Substitutions in a minibinder against a Sunxiuqinia TonB-like protein

The target was a TonB-like protein from Sunxiuqinia, possibly a single domain of it, with this sequence: MKTQRITMMVVAFFMMTGLVAAGETESAVNMAKKELYQEIKTCFKDDINKPFNYFYQNNINRVDDRVQICFVVDHDQSLRIVRLRCDDPDARDYVKHVFKNRTLTADSVLVGKAYIVNMTLRYGAK

The starting design was a 63-residue minibinder: MTYEEILDRIDDGHKNGELSDEVAKELLDMAREAPGFTEEEFAFFADLVKHAVEHSYAVTIDN

The predicted pose of the binder on its target:
Amino acid sequence: MKTQRITMMVVAFFMMTGLVAAGETESAVNMAKKELYQEIKTCFKDDINKPFNYFYQNNINRVDDRVQICFVVDHDQSLRIVRLRCDDPDARDYVKHVFKNRTLTADSVLVGKAYIVNMTLRYGAK
Amino acid sequence: MTYEEILDRIDDGHKNGELSDEVAKELLDMAREAPGFTEEEFAFFADLVKHAVEHSYAVTIDN
């Protein structure tokens, strides 16, 4: 019967696409990383892109620093900073502020691994 | 600064690339409420506009 053949073809197709999906898992990881890094960048830009931002509120007139953020994606898909390297304590505090006050989550495919983001933060009078 | 000077400063800052579209929009939204501001609120708003126009920022990820 046509229905029985279609069901078997669908099952076989899933098994074959399962093998292809295993090959595409690495591509899904790379896409998820790209999306996460873009989301992190957006969170940092969203605060600065407000007139009443973190730097104005804290009377910080200048930041020019390179920040290295090492974080782990926990099983609940949240990000946990495990190392933060930067020269300026104001940059350090800003990074902590953003991670504390933003709900940053990663795709489940990224769970259980550590990641490093290198970020340049510039803020100051022209 | 007068109200008109503040509006001109926001517009000029936006046209000159000193303010992003988002910052300019938020400042203009606040400016629409400014006619009802107290003297203290107006002074705060003028300072906020001056600060926003005079500062620049960049966030880049170097991965």

The site on the target comprised a strand running from V117 to A125, helical residues Y37, K41, F44, K45, I48, N49 and Y56, and loop residues K50 to N53, N61 and K126. Every structure and outcome below reflects how a predictive model saw the interface, and none was measured in a laboratory. Each variant was made from, and compared with, the current lead, initially the starting design.

(1) Binder substitutions E18->Q, in a loop, and N63->L, at the C-terminus, lowered computed binding. One removed a negative charge and the other replaced an amide with a hydrophobic side chain. Neither design was placed reliably on the target, so contacts could not explain the result.

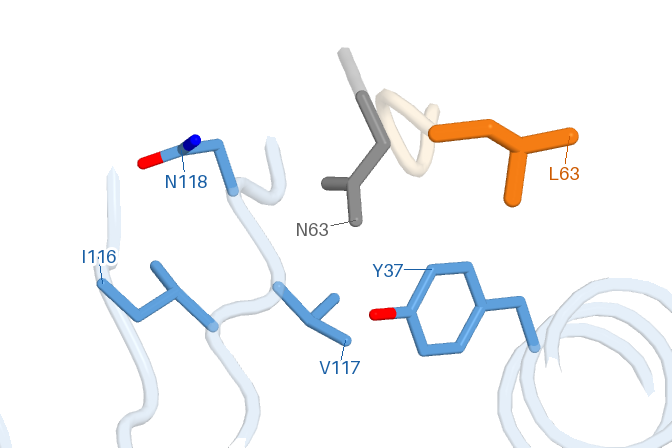
Binder N63->L is shown with target Y37, I116, V117 and N118, with the old side chain gray, the new one orange and target residues blue. These views use one predicted model apiece and draw its polar contacts as dashes; the description keeps to bonds found in a majority of the models.

(2) The variant combining E18->I in the loop with E26->K in helix 2 ranked lower. It exchanged two acidic side chains for a hydrophobic and a basic one, making the binder less negative. Its position on the target remained uncertain, leaving the cause open.

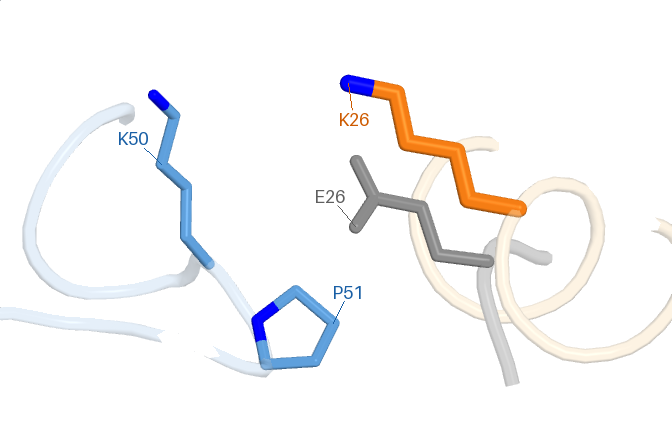
Binder E26->K is shown with target K50 and P51.

(3) E54->Y in helix 3 and I61->E in the binder's strand were together predicted to be harmful. The helix gained an aromatic ring, while the strand traded a branched hydrophobic residue, generally well suited to strands, for a charge. No dependable model of the complex was available to interpret either change.

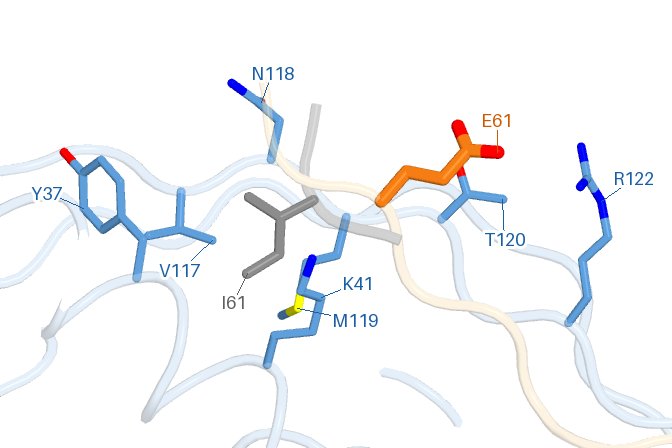
Binder I61->E is shown with target residues including K41, V117 and M119.

(4) Pairing D47->S in helix 3 with T60->I in the strand gave a predicted loss. A carboxylate was removed at one position and a hydroxyl at the other, but the binder's placement was again too uncertain to assign contacts.

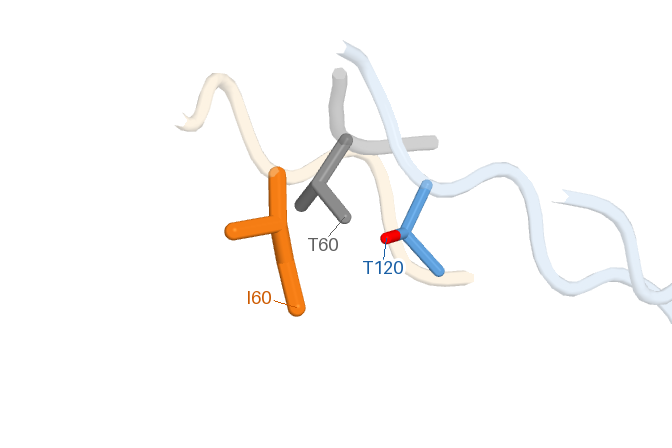
Binder T60->I is shown with target T120, with the old binder laid onto the new pose.

(5) With S20->T in the loop and T60->I in the strand, computed binding was essentially unchanged. Both introduced beta-branched side chains, and the pair appeared harmless, although the interface was still unresolved. The starting design remained the current lead.

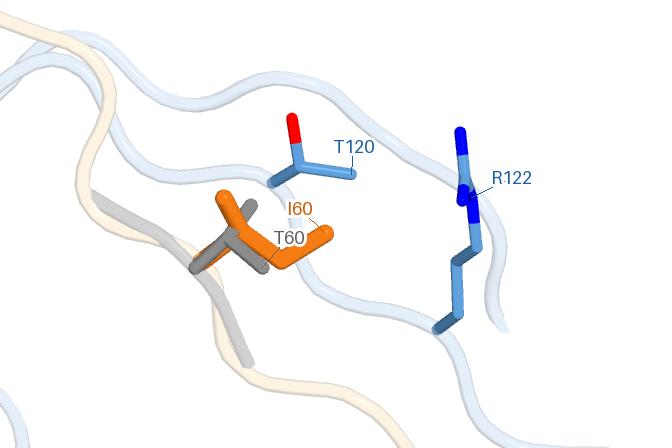
Binder T60->I is shown with target T120 and R122.

(6) L7->K and H14->Y, both in helix 1, produced a large predicted gain. The binder now adopted a well-defined position, with its Y14 lying against target N49, K50 and P51, whereas its K7 made no consistent target contact. Aromatic rings pack well on proline and on the aliphatic stem of lysine, making tyrosine the more plausible contributor, though an indirect effect of K7 was not excluded. This variant became the current lead.

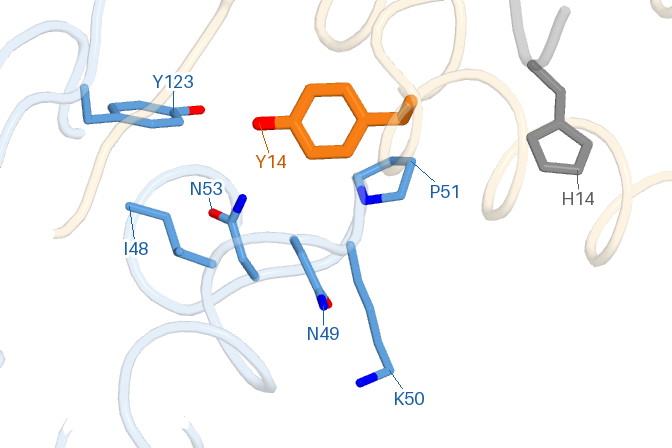
Binder H14->Y is shown with target residues including N49, K50 and P51, with the old binder laid onto the new pose.

(7) V53->K in helix 3 and I61->F in the strand made the design far less likely to bind, by the model. Binder position 53 lost its backbone hydrogen bond to target K126. Binder F61 kept the isoleucine's contacts with target K41, V117 and M119 and also reached target F44. Elsewhere, binder Y57 gained a hydrogen bond to target N49, but binder H55 lost one to the backbone of target N61, and binder V59 came away from target K45 and M119. The bulkier ring may have unseated the strand.

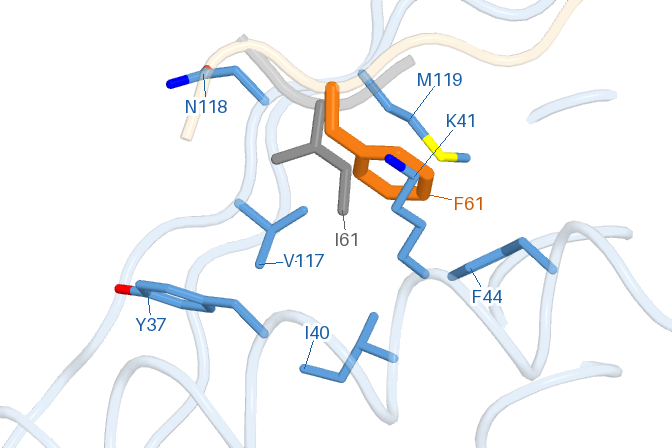
Binder I61->F is shown with target residues including K41, F44, V117 and M119.

(8) After K15->A in helix 1 and S56->N in the strand, computed binding went down sharply. In the current lead, binder K15 only grazed target N49, while binder S56 paired backbone to backbone with target G124 and rested against target K126. The variant could not be placed reliably. Asparagine is generally a poor strand former and may have disturbed that pairing.

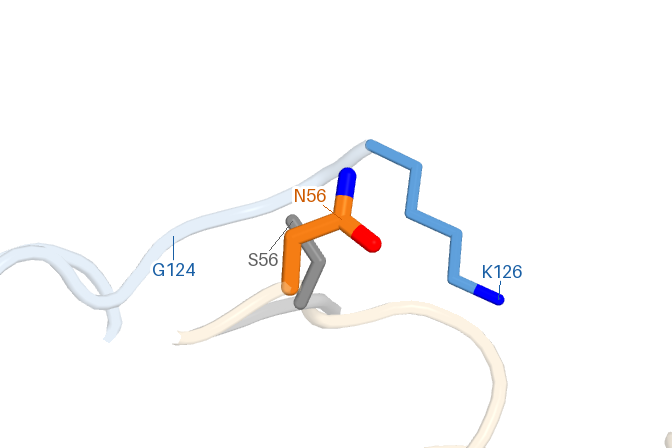
Binder S56->N is shown with target G124 and K126.

(9) The variant carrying F44->Y in helix 3 and H55->W in the strand ranked far lower. Binder F44 had contacted target F52, and binder H55 had lain against target Y123 and G124 while hydrogen bonding to the backbone of target N61. No well-defined interface remained. An added hydroxyl at a hydrophobic contact, or an indole too large for the histidine's place, could have been responsible.

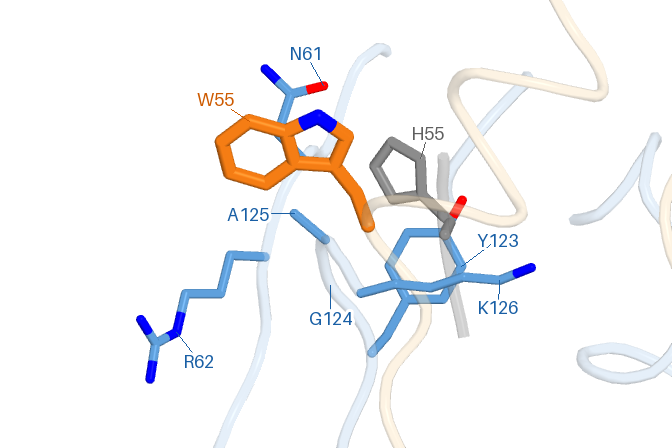
Binder H55->W is shown with target residues including N61, Y123 and G124, with the variant laid onto the earlier design's pose.

(10) I10->L in helix 1 and D62->N in the strand were jointly predicted to be helpful. Binder L10 settled against target P51, which isoleucine had only brushed, and binder N62 preserved the backbone pairing with target N118. Binder Y57 gained contact with target Y123 and a hydrogen bond to target N49, while binder V59 and N63 lost interactions with target K45 and I116, respectively. Leucine's shape may have fitted the proline better, although the removed charge could also have mattered. Both substitutions were carried forward.

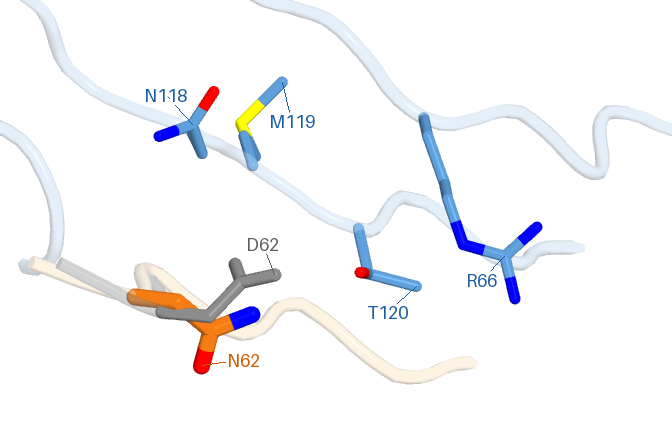
Binder D62->N is shown with target R66, N118, M119 and T120.

(11) The reversion Y14->H, made with S20->T in the loop, brought a large predicted loss. Binder H14 still met target N49, K50 and P51, and binder position 20 had no lasting target contact in either form, so the contacts did not explain the drop. Read alongside variants 5 and 6, the result suggested that this patch preferred the larger tyrosine ring, though that substitution was never tested alone.

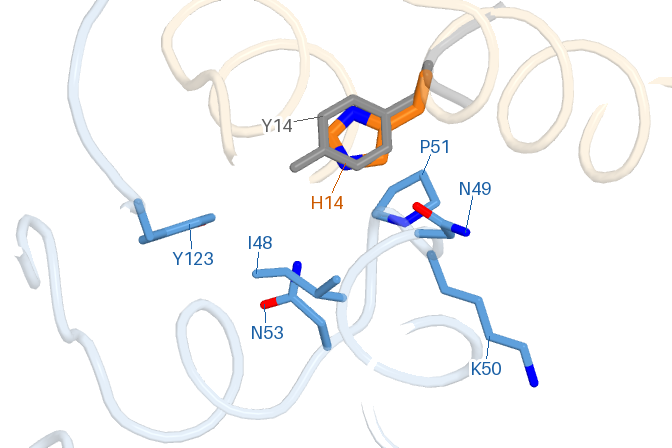
Binder Y14->H is shown with target residues including N49, K50 and P51.

(12) The adjacent strand substitutions S56->Y and Y57->P were predicted to be very harmful. Binder Y56 retained the backbone bond to target G124 and spread across target G124 to K126. Binder P57, however, reached only target I48, giving up the tyrosine's interactions with target N49 and Y123, and binder I61 lost contact with target V117. Proline has a constrained backbone and no amide hydrogen, so it may have distorted the strand as well as shrinking the contact surface.

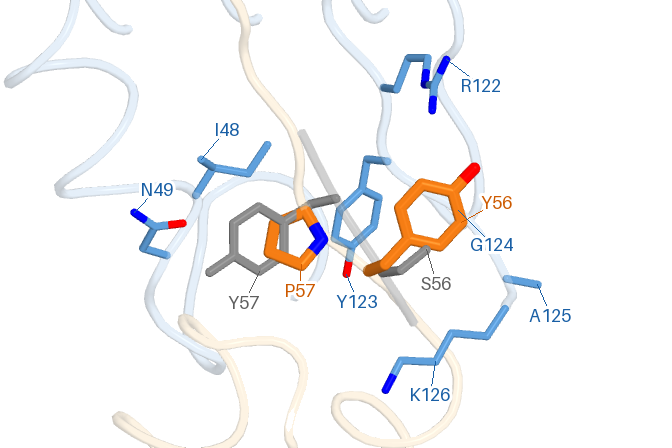
Binder S56->Y and Y57->P are shown with target I48, N49 and R122 to K126.

(13) With L19->E in the loop and Y57->E in the strand, the design ranked much lower. Binder L19 had made only glancing contact with target K126, whereas binder Y57 had bridged target I48, N49 and Y123. The variant had no dependable placement. Glutamate was probably a poor replacement for a ring between largely nonpolar side chains, though a charge at position 19 might also have unsettled the binder's fold.

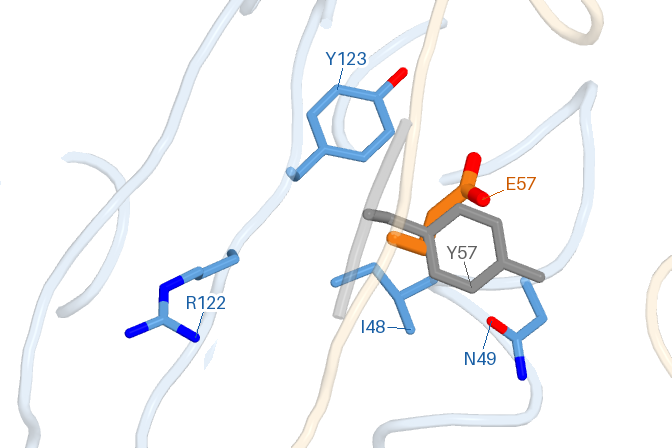
Binder Y57->E is shown with target I48, N49, R122 and Y123.

(14) V59->E and I61->K, on the same face of the strand, sent computed binding down steeply. Binder V59 had sat against target I48 and M119, and binder I61 against target K41, V117 and M119. With both charged, the model no longer settled on an interface, consistent with the cost of burying charges on a mostly hydrophobic surface.

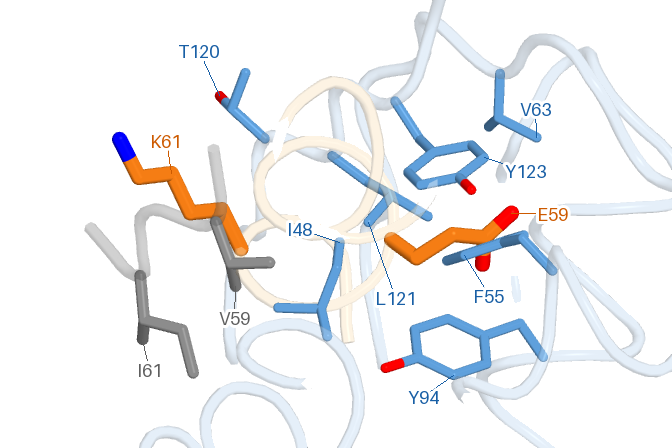
Binder V59->E and I61->K are shown with target residues including I48, T120, L121 and Y123, with the variant laid onto the earlier design's pose.

(15) Combining F44->Y in helix 3 with Y57->R in the strand left the design much less likely to bind, by the model. Binder Y44 kept the contacts with target F52 and Y56. Binder R57 still met target I48 and Y123 and hydrogen bonded to target N49, but both it and binder K15 lost packing against that asparagine. These modest changes did not fully explain so large an effect; arginine's flexibility and charge, or the new hydroxyl, may have contributed.

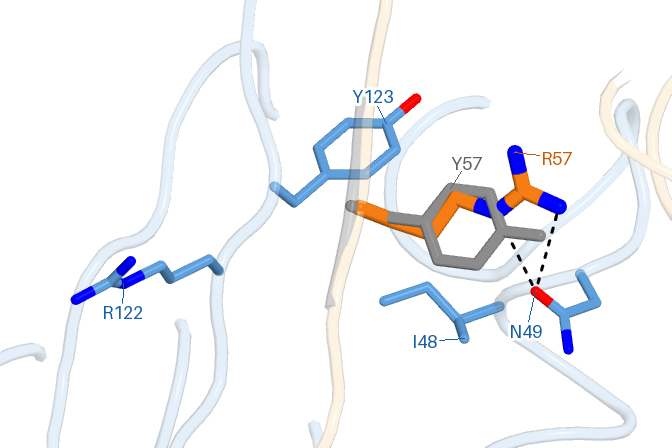
Binder Y57->R is shown with target I48, N49, R122 and Y123.

(16) After K15->A in helix 1 and V53->K in helix 3, computed binding went up. Binder A15 only skimmed target N49, where lysine had packed, and binder K53 kept the backbone hydrogen bond to target K126. Binder H55 gained packing against target N61, while binder E54 and S56 lost interactions with target K126 and binder Y57 lost its hydrogen bond to target N49. The contacts offered no clear reason for the gain. Each substitution had appeared in a much poorer variant (7 and 8), which cast suspicion on their partners there, I61->F and S56->N, although the background had since changed. This variant became the current lead.

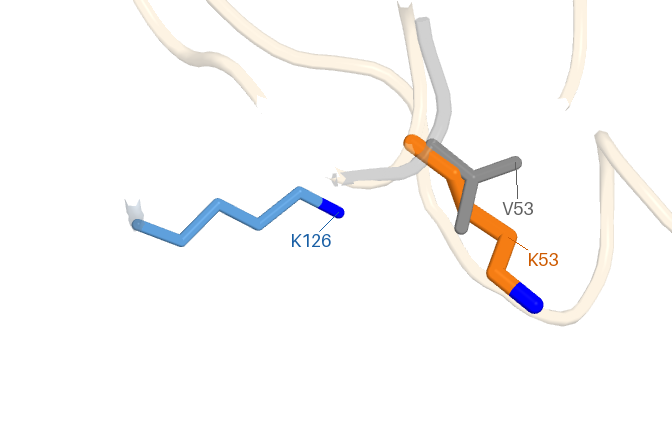
Binder V53->K is shown with target K126.

(17) The reversions K53->V and N62->D resulted in a predicted loss. Both binder positions kept their backbone hydrogen bonds, but D62 lacked the asparagine's bond to target T120, and binder H55 no longer packed against target N61. Binder E54 and Y57 regained hydrogen bonds to target K126 and N49, respectively, and binder I61 reached target I40, apparently without compensating. A neutral amide may have suited target T120 better, but the two reversions were not separated.

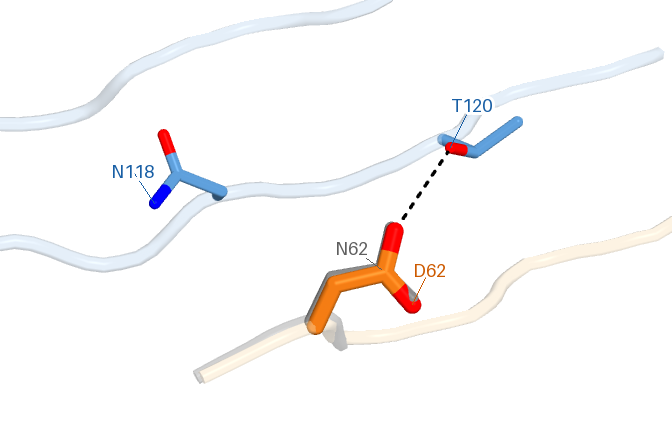
Binder N62->D is shown with target N118 and T120.

The best design overall was variant 16, which ranked far higher than the start and carried L7->K, I10->L, H14->Y, K15->A, V53->K and D62->N: MTYEEIKDRLDDGYANGELSDEVAKELLDMAREAPGFTEEEFAFFADLVKHAKEHSYAVTINN

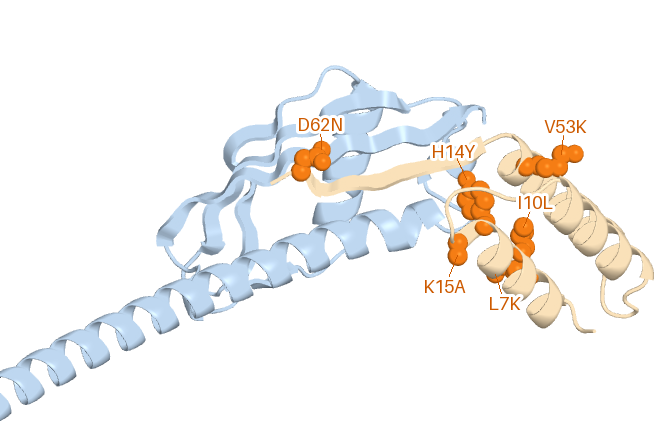
The whole final complex is shown with the target pale blue, the binder pale orange and the side chains that differ from the start as orange spheres.

The predictions favored a binder that laid a strand alongside the target's own. In the confidently modelled final complex, binder S56, A58, T60 and N62 paired through their backbones with target G124, R122, T120 and N118. Between them, binder H55 met target N61 and Y123, binder Y57 spanned target I48, N49 and Y123, and binder V59 and I61 covered the hydrophobic surface around target M119. The helices supplied a second patch: binder L10, Y14, F44, L48 and A52 gathered around target P51 and F52, while binder D47 and H51 hydrogen bonded to target Y56 and Y123, respectively.

Because substitutions came in pairs, preferences at single positions remained inferences. On the binder, the predictions favored tyrosine at 14 and 57, leucine at 10, aliphatic side chains at 59 and 61 and a neutral amide at 62, with F44, H55 and S56 retained and A15 and K53 taken together. They disfavored variants that put charges at 57, 59 or 61, larger rings at 55 or 61, a hydroxyl on the ring at 44, or poor strand formers at 56 or 57.